The starting design is a nanobody (VHH) modelled against a PepSY domain-containing protein from Gammaproteobacteria, possibly just one domain of it. Nothing here is measured in a lab: both the structures and the effects of swaps are computed.

Target sequence: MIKQSLLVLLTALASTQALASAKCEEHPEAERLHPLEMQKKIVNEYGFAIKKFQNSGNCYEIYGWGLNDDKSKYVQIEVYFDTKTGAIVKKEIED

Starting nanobody: QVQLVESGGGLVQPGRSLRLSCAASGYTISKYMMAWYRQAPGKQRELVASIDVDGKTNYADSVKGRFTISRDNGKNTVYLQMNSLKPEDTAVYYCNVYGNDYWGQGTQVTVSS

Backbone model:
């Protein structure tokens, strides 16, 4: 009983660490994409719908929707972006 | 348990090519920006190349046009193709998740005439 509970706890800890927020490079504010320009890029270039846009550490972060791998339906996503380049630093599909 | 294992280094003559591999376990690399770094003796570790989740790449000026980063998400592996190698490229090469502070052993690249 105790051994099985400990094993489940260890796998849960590994899963939560894998879901931790992304680390992004810190950029001076003058070098960052303006939030408007970042949101334009997210919609127009990446094709993501935005539910929530926020700062998360040194990243821009969204919760929203994007097409799944085979483009058959929109799924919930969480995505982290470099604030200067708008590059995707981490992308997670929400289940 | 997260592991990144670099391989493919060696001793080569200037002008030759090498291809480095980075096999990941405990990470699903398709979710992350991945990068190659290098550290020469007595120098700070420097970013060499990165590839984001969308597949966009960036390179240090010193390697631009000679090195190519790529990824195979199905094999959970990152590559660095190094062409036109110079003695200045001599270093231990490391792969990592961008921004992570965990480091493996790396793979030694030595470019010598």
């Amino acid at each position: 009983m105790i051994k099985q509970s400990l094993l489940v706890l260890l796998t849960a800890l590994a899963s939560t660490q894998a879901l931790a927020s992304a680390k992004c490079e810190e950029h001076p504010e003058a070098e960052r994409l303006h939030p408007l320009e970042m949101q334009k890029k997210i919609v127009n270039e990446y094709g993501f719908a935005i539910k929530k846009f926020q700062n998360s550490g040194n990243c821009y972060e969204i919760y929203g929707w994007g097409l799944n791998d085979d483009k058959s339906k929109y799924v919930q996503i969480e995505v982290y972006f470099d604030t200067k380049t708008g590059a995707i630093v981490k992308k997670e599909i929400e289940d | 348990q997260v592991q990144l294992v670099e391989s493919g280094g060696g001793l080569v003559q200037p002008g030759r090519s090498l291809r480095l591999s980075c096999a990941a376990s405990g990470y699903t690399i398709s979710k992350y920006m991945m990068a190659w770094y290098r550290q020469a003796p007595g120098k700070q570790r420097e970013l060499v190349a990165s590839i984001d989740v969308d597949g966009k790449t960036n390179y240090a000026d010193s390697v631009k046009g000679r090195f190519t980063i790529s990824r195979d998400n199905g094999k959970n592996t990152v590559y660095l193709q190094m062409n036109s190698l110079k003695p200045e490229d001599t270093a231990v090469y490391y792969c990592n998740v961008y921004g992570n502070d965990y480091w493996g052993q790396g793979t030694q690249v030595t470019v010598s005439s």

Residues are numbered sequentially along each chain, not by an antibody scheme. The nanobody lies along a target strand, where its Lys31 and Met33 in CDR1 and Val53 in CDR2 form backbone hydrogen bonds with target Lys91, Val89 and Ile88, respectively. In CDR3, binder Tyr98 reaches Glu25 in a target loop. Each step makes one swap in the current lead, the best design so far.

What happens with leucine in place of Gly99 in the binder's CDR3?

Prediction: Binding is predicted to improve, and this design becomes the current lead. Glycine only grazes target Lys23, whereas leucine rests against Lys23, Cys24 and Glu25. Its nonpolar side chain probably covers loop surface that glycine leaves open.

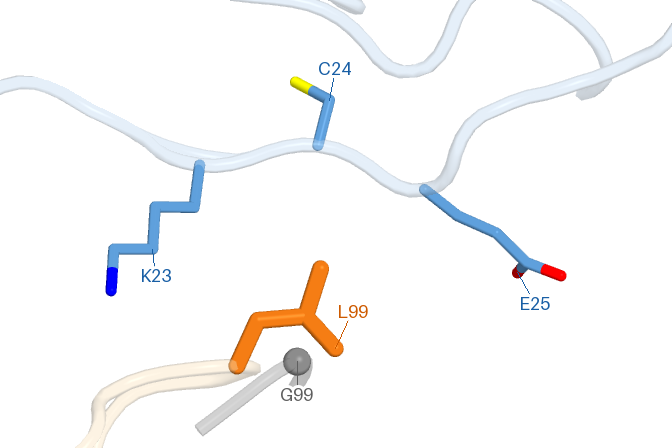
Leucine in place of Gly99 beside target Lys23, Cys24 and Glu25, with the old residue gray, the new one orange and the target's residues blue. In every panel, a dashed line is a polar contact in that particular model; a bond that most other predictions lack is treated as absent in the text.

What about aspartate in place of Lys31 in CDR1?

Prediction: This swap is expected to reduce affinity sharply. Besides its backbone bond, Lys31 forms a salt bridge with target Glu92. The variant cannot be placed reliably, but aspartate would presumably turn that attraction into repulsion.

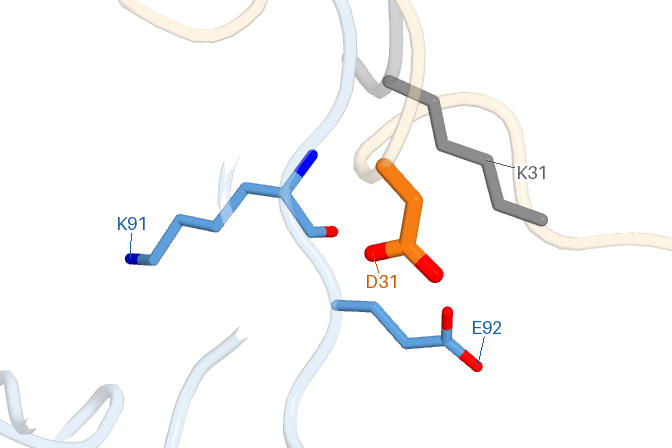
Aspartate in place of Lys31, with target Lys91 and Glu92.

How does the binder fare with glutamine in place of Tyr32 in CDR1?

Prediction: It is a far poorer predicted binder. Tyrosine lies against target Lys90, and the glutamine variant has no dependable modelled position. A flexible amide may be a poor substitute for a broad ring against lysine's hydrocarbon stem.

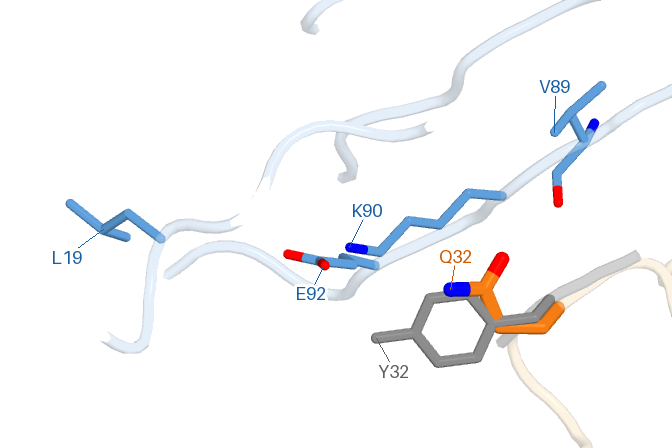
Glutamine in place of Tyr32, with target Leu19, Val89, Lys90 and Glu92.

And with glutamate in place of Tyr32?

Prediction: Predicted binding is greatly reduced. Glutamate could in principle pair with target Lys90, but no convincing arrangement emerges. Opposite charge apparently does not make up for the ring's packing.

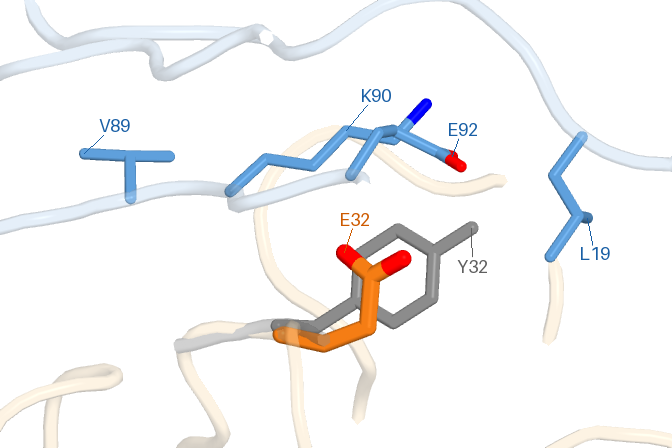
Glutamate in place of Tyr32, overlaid on the earlier pose, with target Leu19, Val89, Lys90 and Glu92.

What does aspartate in place of Tyr32 do?

Prediction: It is predicted to be severely damaging. The ring that meets target Lys90 is gone, and the new contacts are uncertain. Since neutral glutamine and both acids fare badly, the lost ring is a likelier common cause than charge.

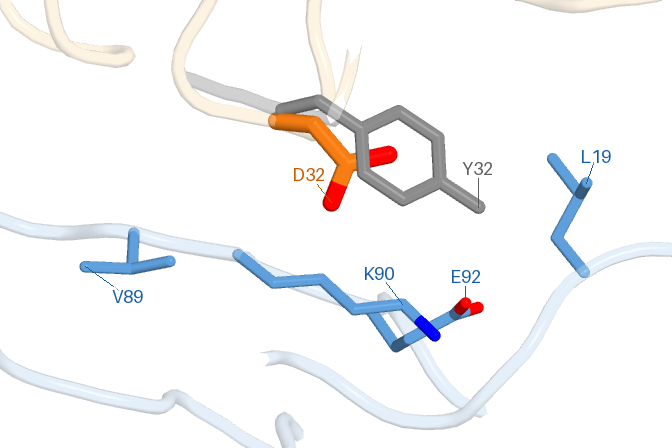
Aspartate in place of Tyr32, overlaid on the earlier pose, with target Leu19, Val89, Lys90 and Glu92.

What follows from leucine in place of Val53 in CDR2?

Prediction: The swap is predicted to impair binding heavily. Valine nestles against target Ile88, Lys90 and Lys91 while its backbone bonds to Ile88. The variant's placement is unresolved, but the longer leucine may crowd a spot where the backbones must come close.

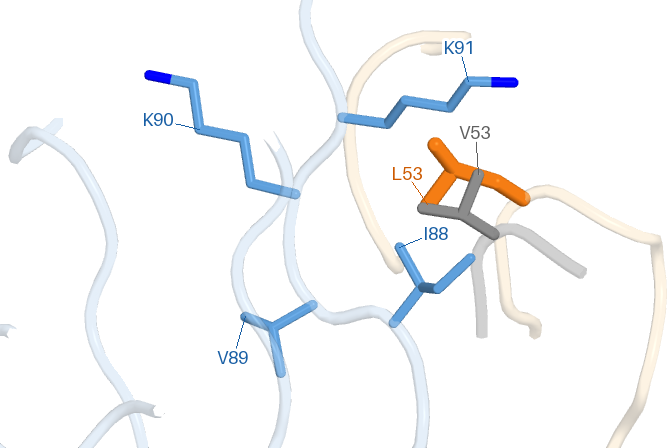
Leucine in place of Val53, with target Ile88, Val89, Lys90 and Lys91.

What about isoleucine in place of Asp54 in CDR2?

Prediction: Predicted binding is essentially unchanged, so the current lead stays. Isoleucine sits against Tyr46 on a target helix, as aspartate does, but the backbone bond between binder Val53 and target Ile88 disappears. That loss may cancel any benefit of a nonpolar side chain.

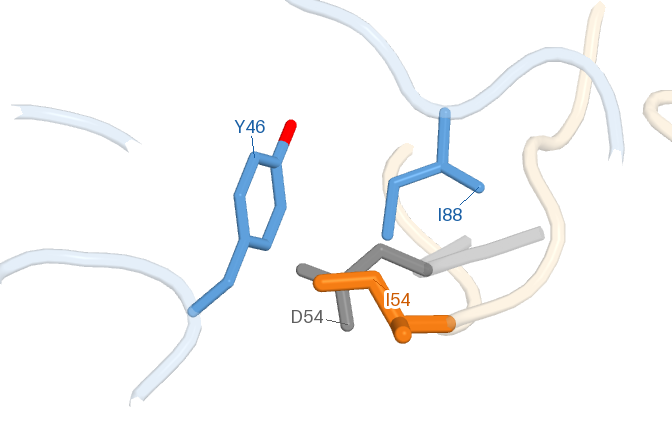
Isoleucine in place of Asp54, with target Tyr46 and Ile88.

How does isoleucine in place of Leu99 in CDR3 compare?

Prediction: It is expected to reduce affinity. Leucine spans target Lys23, Cys24 and Glu25, while the variant yields no trustworthy contacts. The side chains are equal in size, which points to isoleucine's branching nearer the backbone as the difficulty.

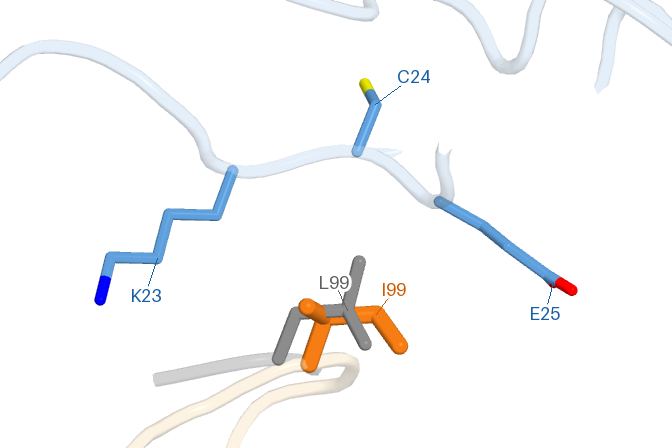
Isoleucine in place of Leu99, with target Lys23, Cys24 and Glu25.

What happens with alanine in place of Asp54 in CDR2?

Prediction: This is a better predicted binder and becomes the current lead. Aspartate presses against target Tyr46, whereas alanine only brushes Tyr46 and Ile88. Alanine may help by removing a charge from largely nonpolar surroundings without adding isoleucine's bulk.

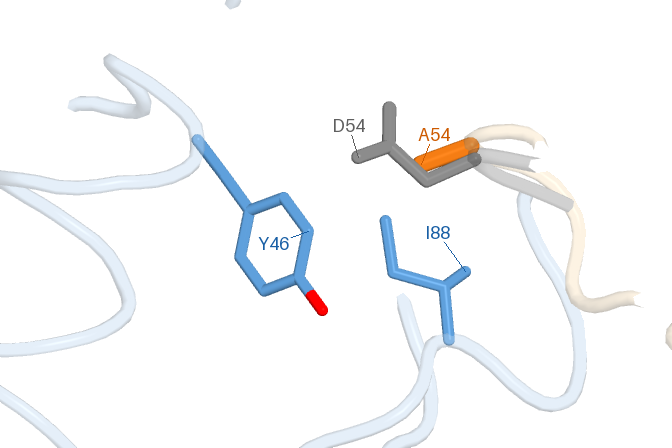
Alanine in place of Asp54, with target Tyr46 and Ile88.

What does lysine in place of Asn58 in CDR2 do?

Prediction: Predicted binding falls steeply. Asn58 has no consistent contact with the target, and the variant's position is uncertain, so the contacts do not explain this result.

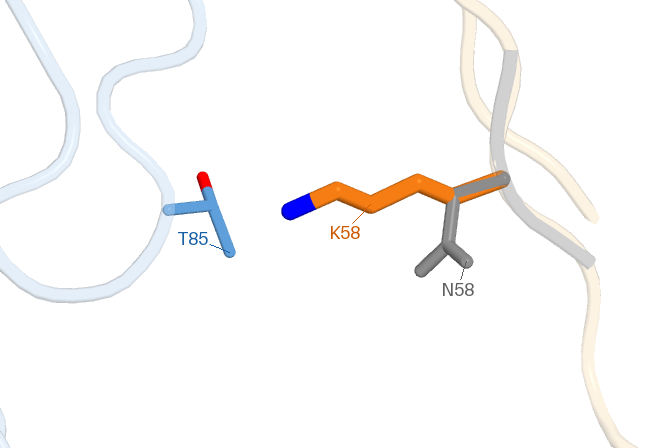
Lysine in place of Asn58, overlaid on the earlier pose, with target Thr85.

And threonine in place of Lys56, in the same binder loop?

Prediction: This swap is expected to enhance affinity, and it joins Leu99 and Ala54 in the current lead. Lysine only skims target Thr85, and threonine makes no lasting contact, so no new interaction explains the gain. In the starting design Lys56 lies near target Lys41, which makes relief of charge repulsion one possibility.

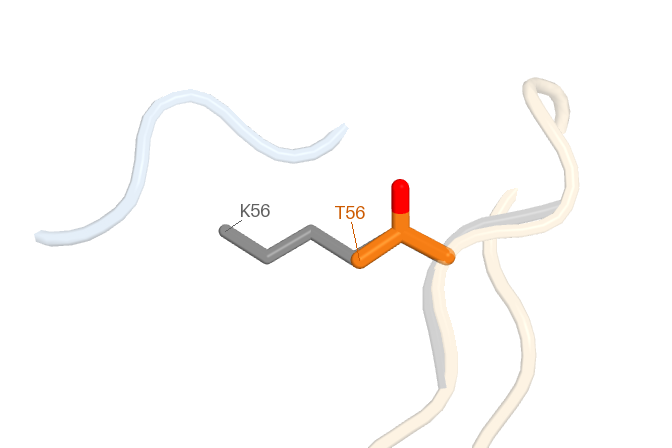
Threonine in place of Lys56, with the old binder overlaid on the new pose and no target residue near enough to draw.

How does the binder fare with tryptophan in place of Asp101 in CDR3?

Prediction: The change is predicted to be highly damaging. In the current lead, Asp101 forms a salt bridge with target Lys23. The variant has no reliable fit, plausibly because tryptophan removes that charge pairing and adds considerable bulk.

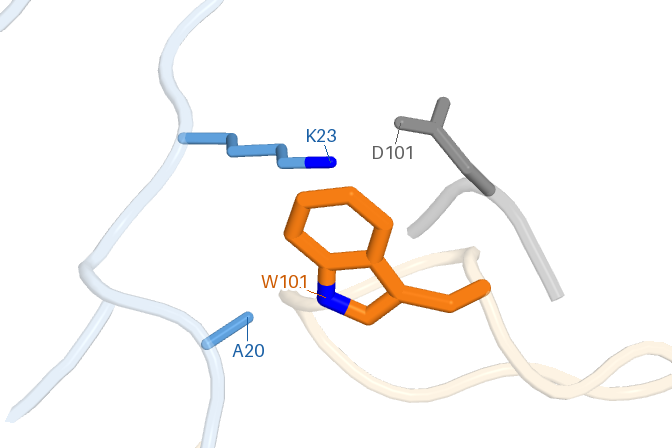
Tryptophan in place of Asp101, overlaid on the earlier pose, with target Ala20 and Lys23.

What about isoleucine in place of Asn100 in CDR3?

Prediction: The result is a much poorer predicted binder. Asparagine makes only glancing contact with target Ala20, and the variant cannot be positioned with confidence, so contacts explain little. Asparagine may allow a loop shape that isoleucine resists.

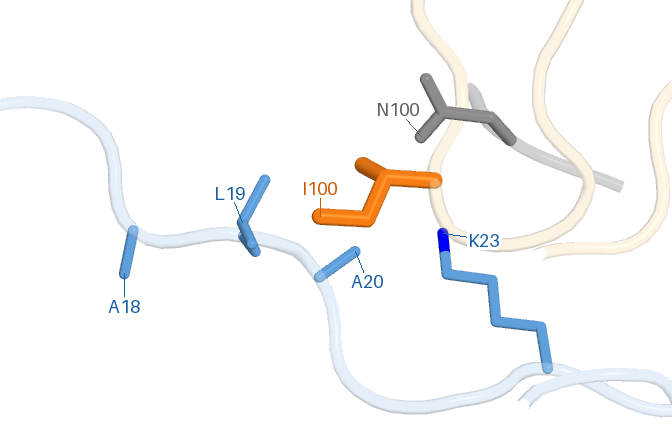
Isoleucine in place of Asn100, overlaid on the earlier pose, with target Ala18, Leu19, Ala20 and Lys23.

What follows from aspartate in place of Ala54, restoring the original CDR2 residue?

Prediction: Predicted binding is sharply reduced. Alanine now rests against target Tyr46, while the variant's contacts are uncertain. This fits a preference for a small, uncharged residue, though the contacts do not show why the loss, with binder Thr56 present, exceeds the earlier gain.

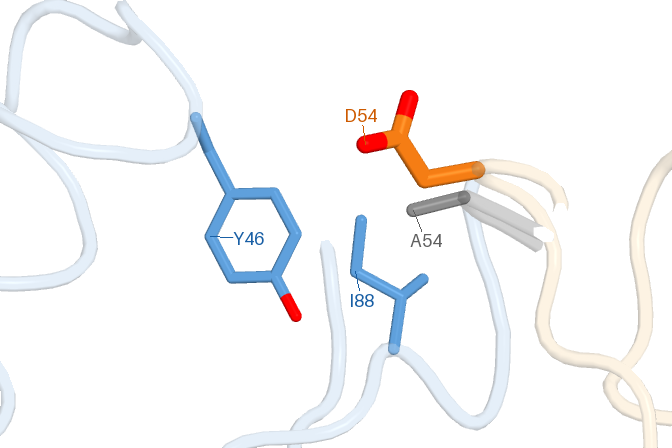
Aspartate in place of Ala54, with target Tyr46 and Ile88.

What happens with tyrosine in place of Val53 in CDR2?

Prediction: Affinity is expected to drop greatly. Valine's close fit against target Ile88, Lys90 and Lys91 gives way to a poorly defined complex. As with leucine, a larger side chain probably lacks room beside the strand.

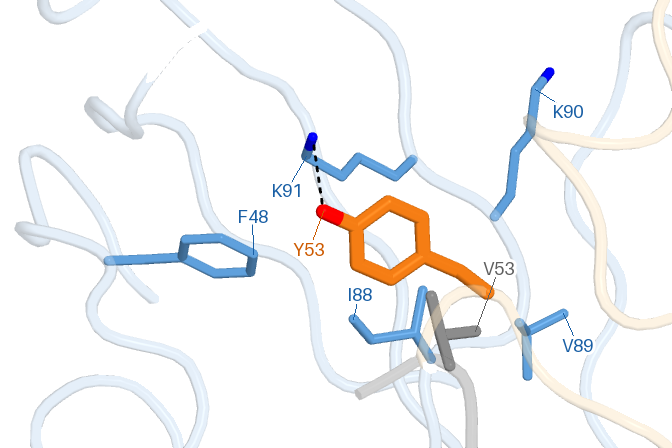
Tyrosine in place of Val53, with target Phe48, Ile88, Val89, Lys90 and Lys91.

What does isoleucine in place of Tyr98 in CDR3 do?

Prediction: It is predicted to impair binding severely. Tyrosine hydrogen-bonds to target Glu25, and no credible placement is found for the variant. Isoleucine has neither the reach nor the hydroxyl of tyrosine, which may account for the loss.

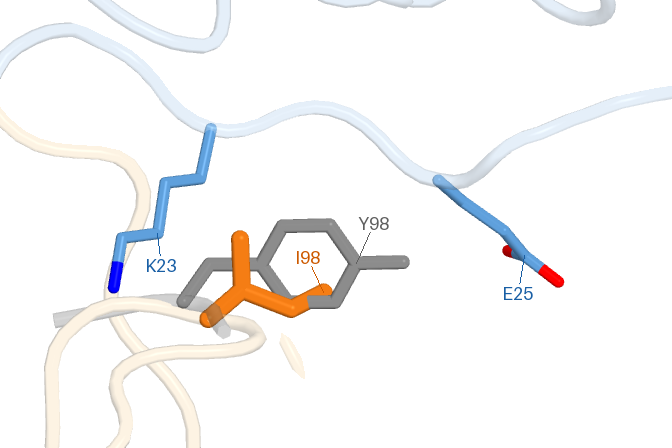
Isoleucine in place of Tyr98, overlaid on the earlier pose, with target Lys23 and Glu25.

How does isoleucine in place of Leu99 fare now that the binder carries Ala54 and Thr56?

Prediction: It makes a far poorer predicted binder. Isoleucine keeps contact with target Lys23 and Glu25 but loses leucine's contact with Cys24. Together with the earlier step, this suggests that shape matters here as well as nonpolar character.

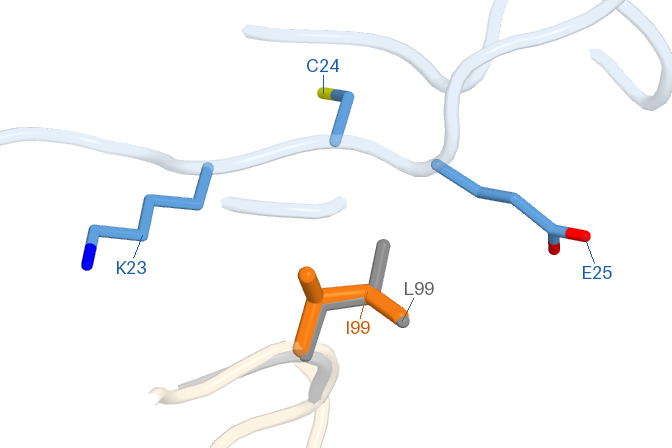
Isoleucine in place of Leu99, with the old binder overlaid on the new pose beside target Lys23, Cys24 and Glu25.

What about lysine in place of Asp101 in CDR3?

Prediction: This swap is expected to reduce affinity drastically. It removes the acid that pairs with target Lys23 and leaves the binder's position in doubt. Repulsion between the lysines may contribute, but the lost salt bridge is what it shares with the tryptophan swap.

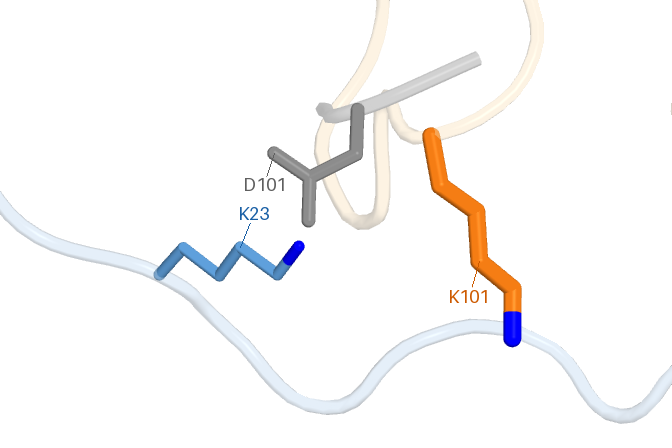
Lysine in place of Asp101, overlaid on the earlier pose, with target Lys23.

Which design comes out best overall?

It carries alanine in place of Asp54, threonine in place of Lys56 and leucine in place of Gly99. It is a far better predicted binder than the starting design, although confidence in its modelled interface is only moderate.

Final nanobody: QVQLVESGGGLVQPGRSLRLSCAASGYTISKYMMAWYRQAPGKQRELVASIDVAGTTNYADSVKGRFTISRDNGKNTVYLQMNSLKPEDTAVYYCNVYLNDYWGQGTQVTVSS

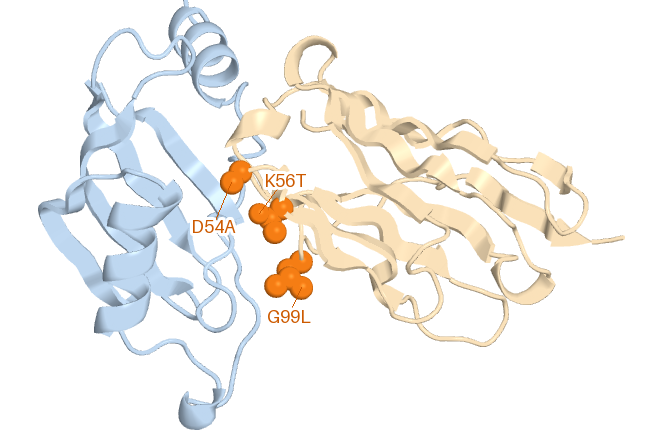
The whole final complex, with the target pale blue, the binder pale orange and the changed side chains of Ala54, Thr56 and Leu99 as orange spheres.

What does this target want from a binder?

The predictions favor backbone pairing of binder Lys31, Met33 and Val53 with the target stretch from Ile88 to Lys91, supported in the final design by a hydrogen bond from binder Asp52 to the backbone of target Ile88. Around this core, they favor a positive side chain at binder position 31 for target Glu92, a tyrosine ring at 32 for target Lys90, a compact valine at 53, and a small, uncharged residue at 54 beside target Tyr46. Threonine is preferred to lysine at binder position 56, despite making no steady contact.

At the target loop from Lys23 to Glu25, the predictions favor binder Tyr98 for its hydrogen bond, Leu99 for its nonpolar fit and Asp101 for its salt bridge. They argue against reversing the binder's charges at 31 or 101, putting tryptophan at 101, giving up the rings at 32 or 98, enlarging 53, or using isoleucine at 99. They also favor leaving binder Asn58 and Asn100 alone: both show little or no contact, yet the one swap tried at each is predicted to be very damaging.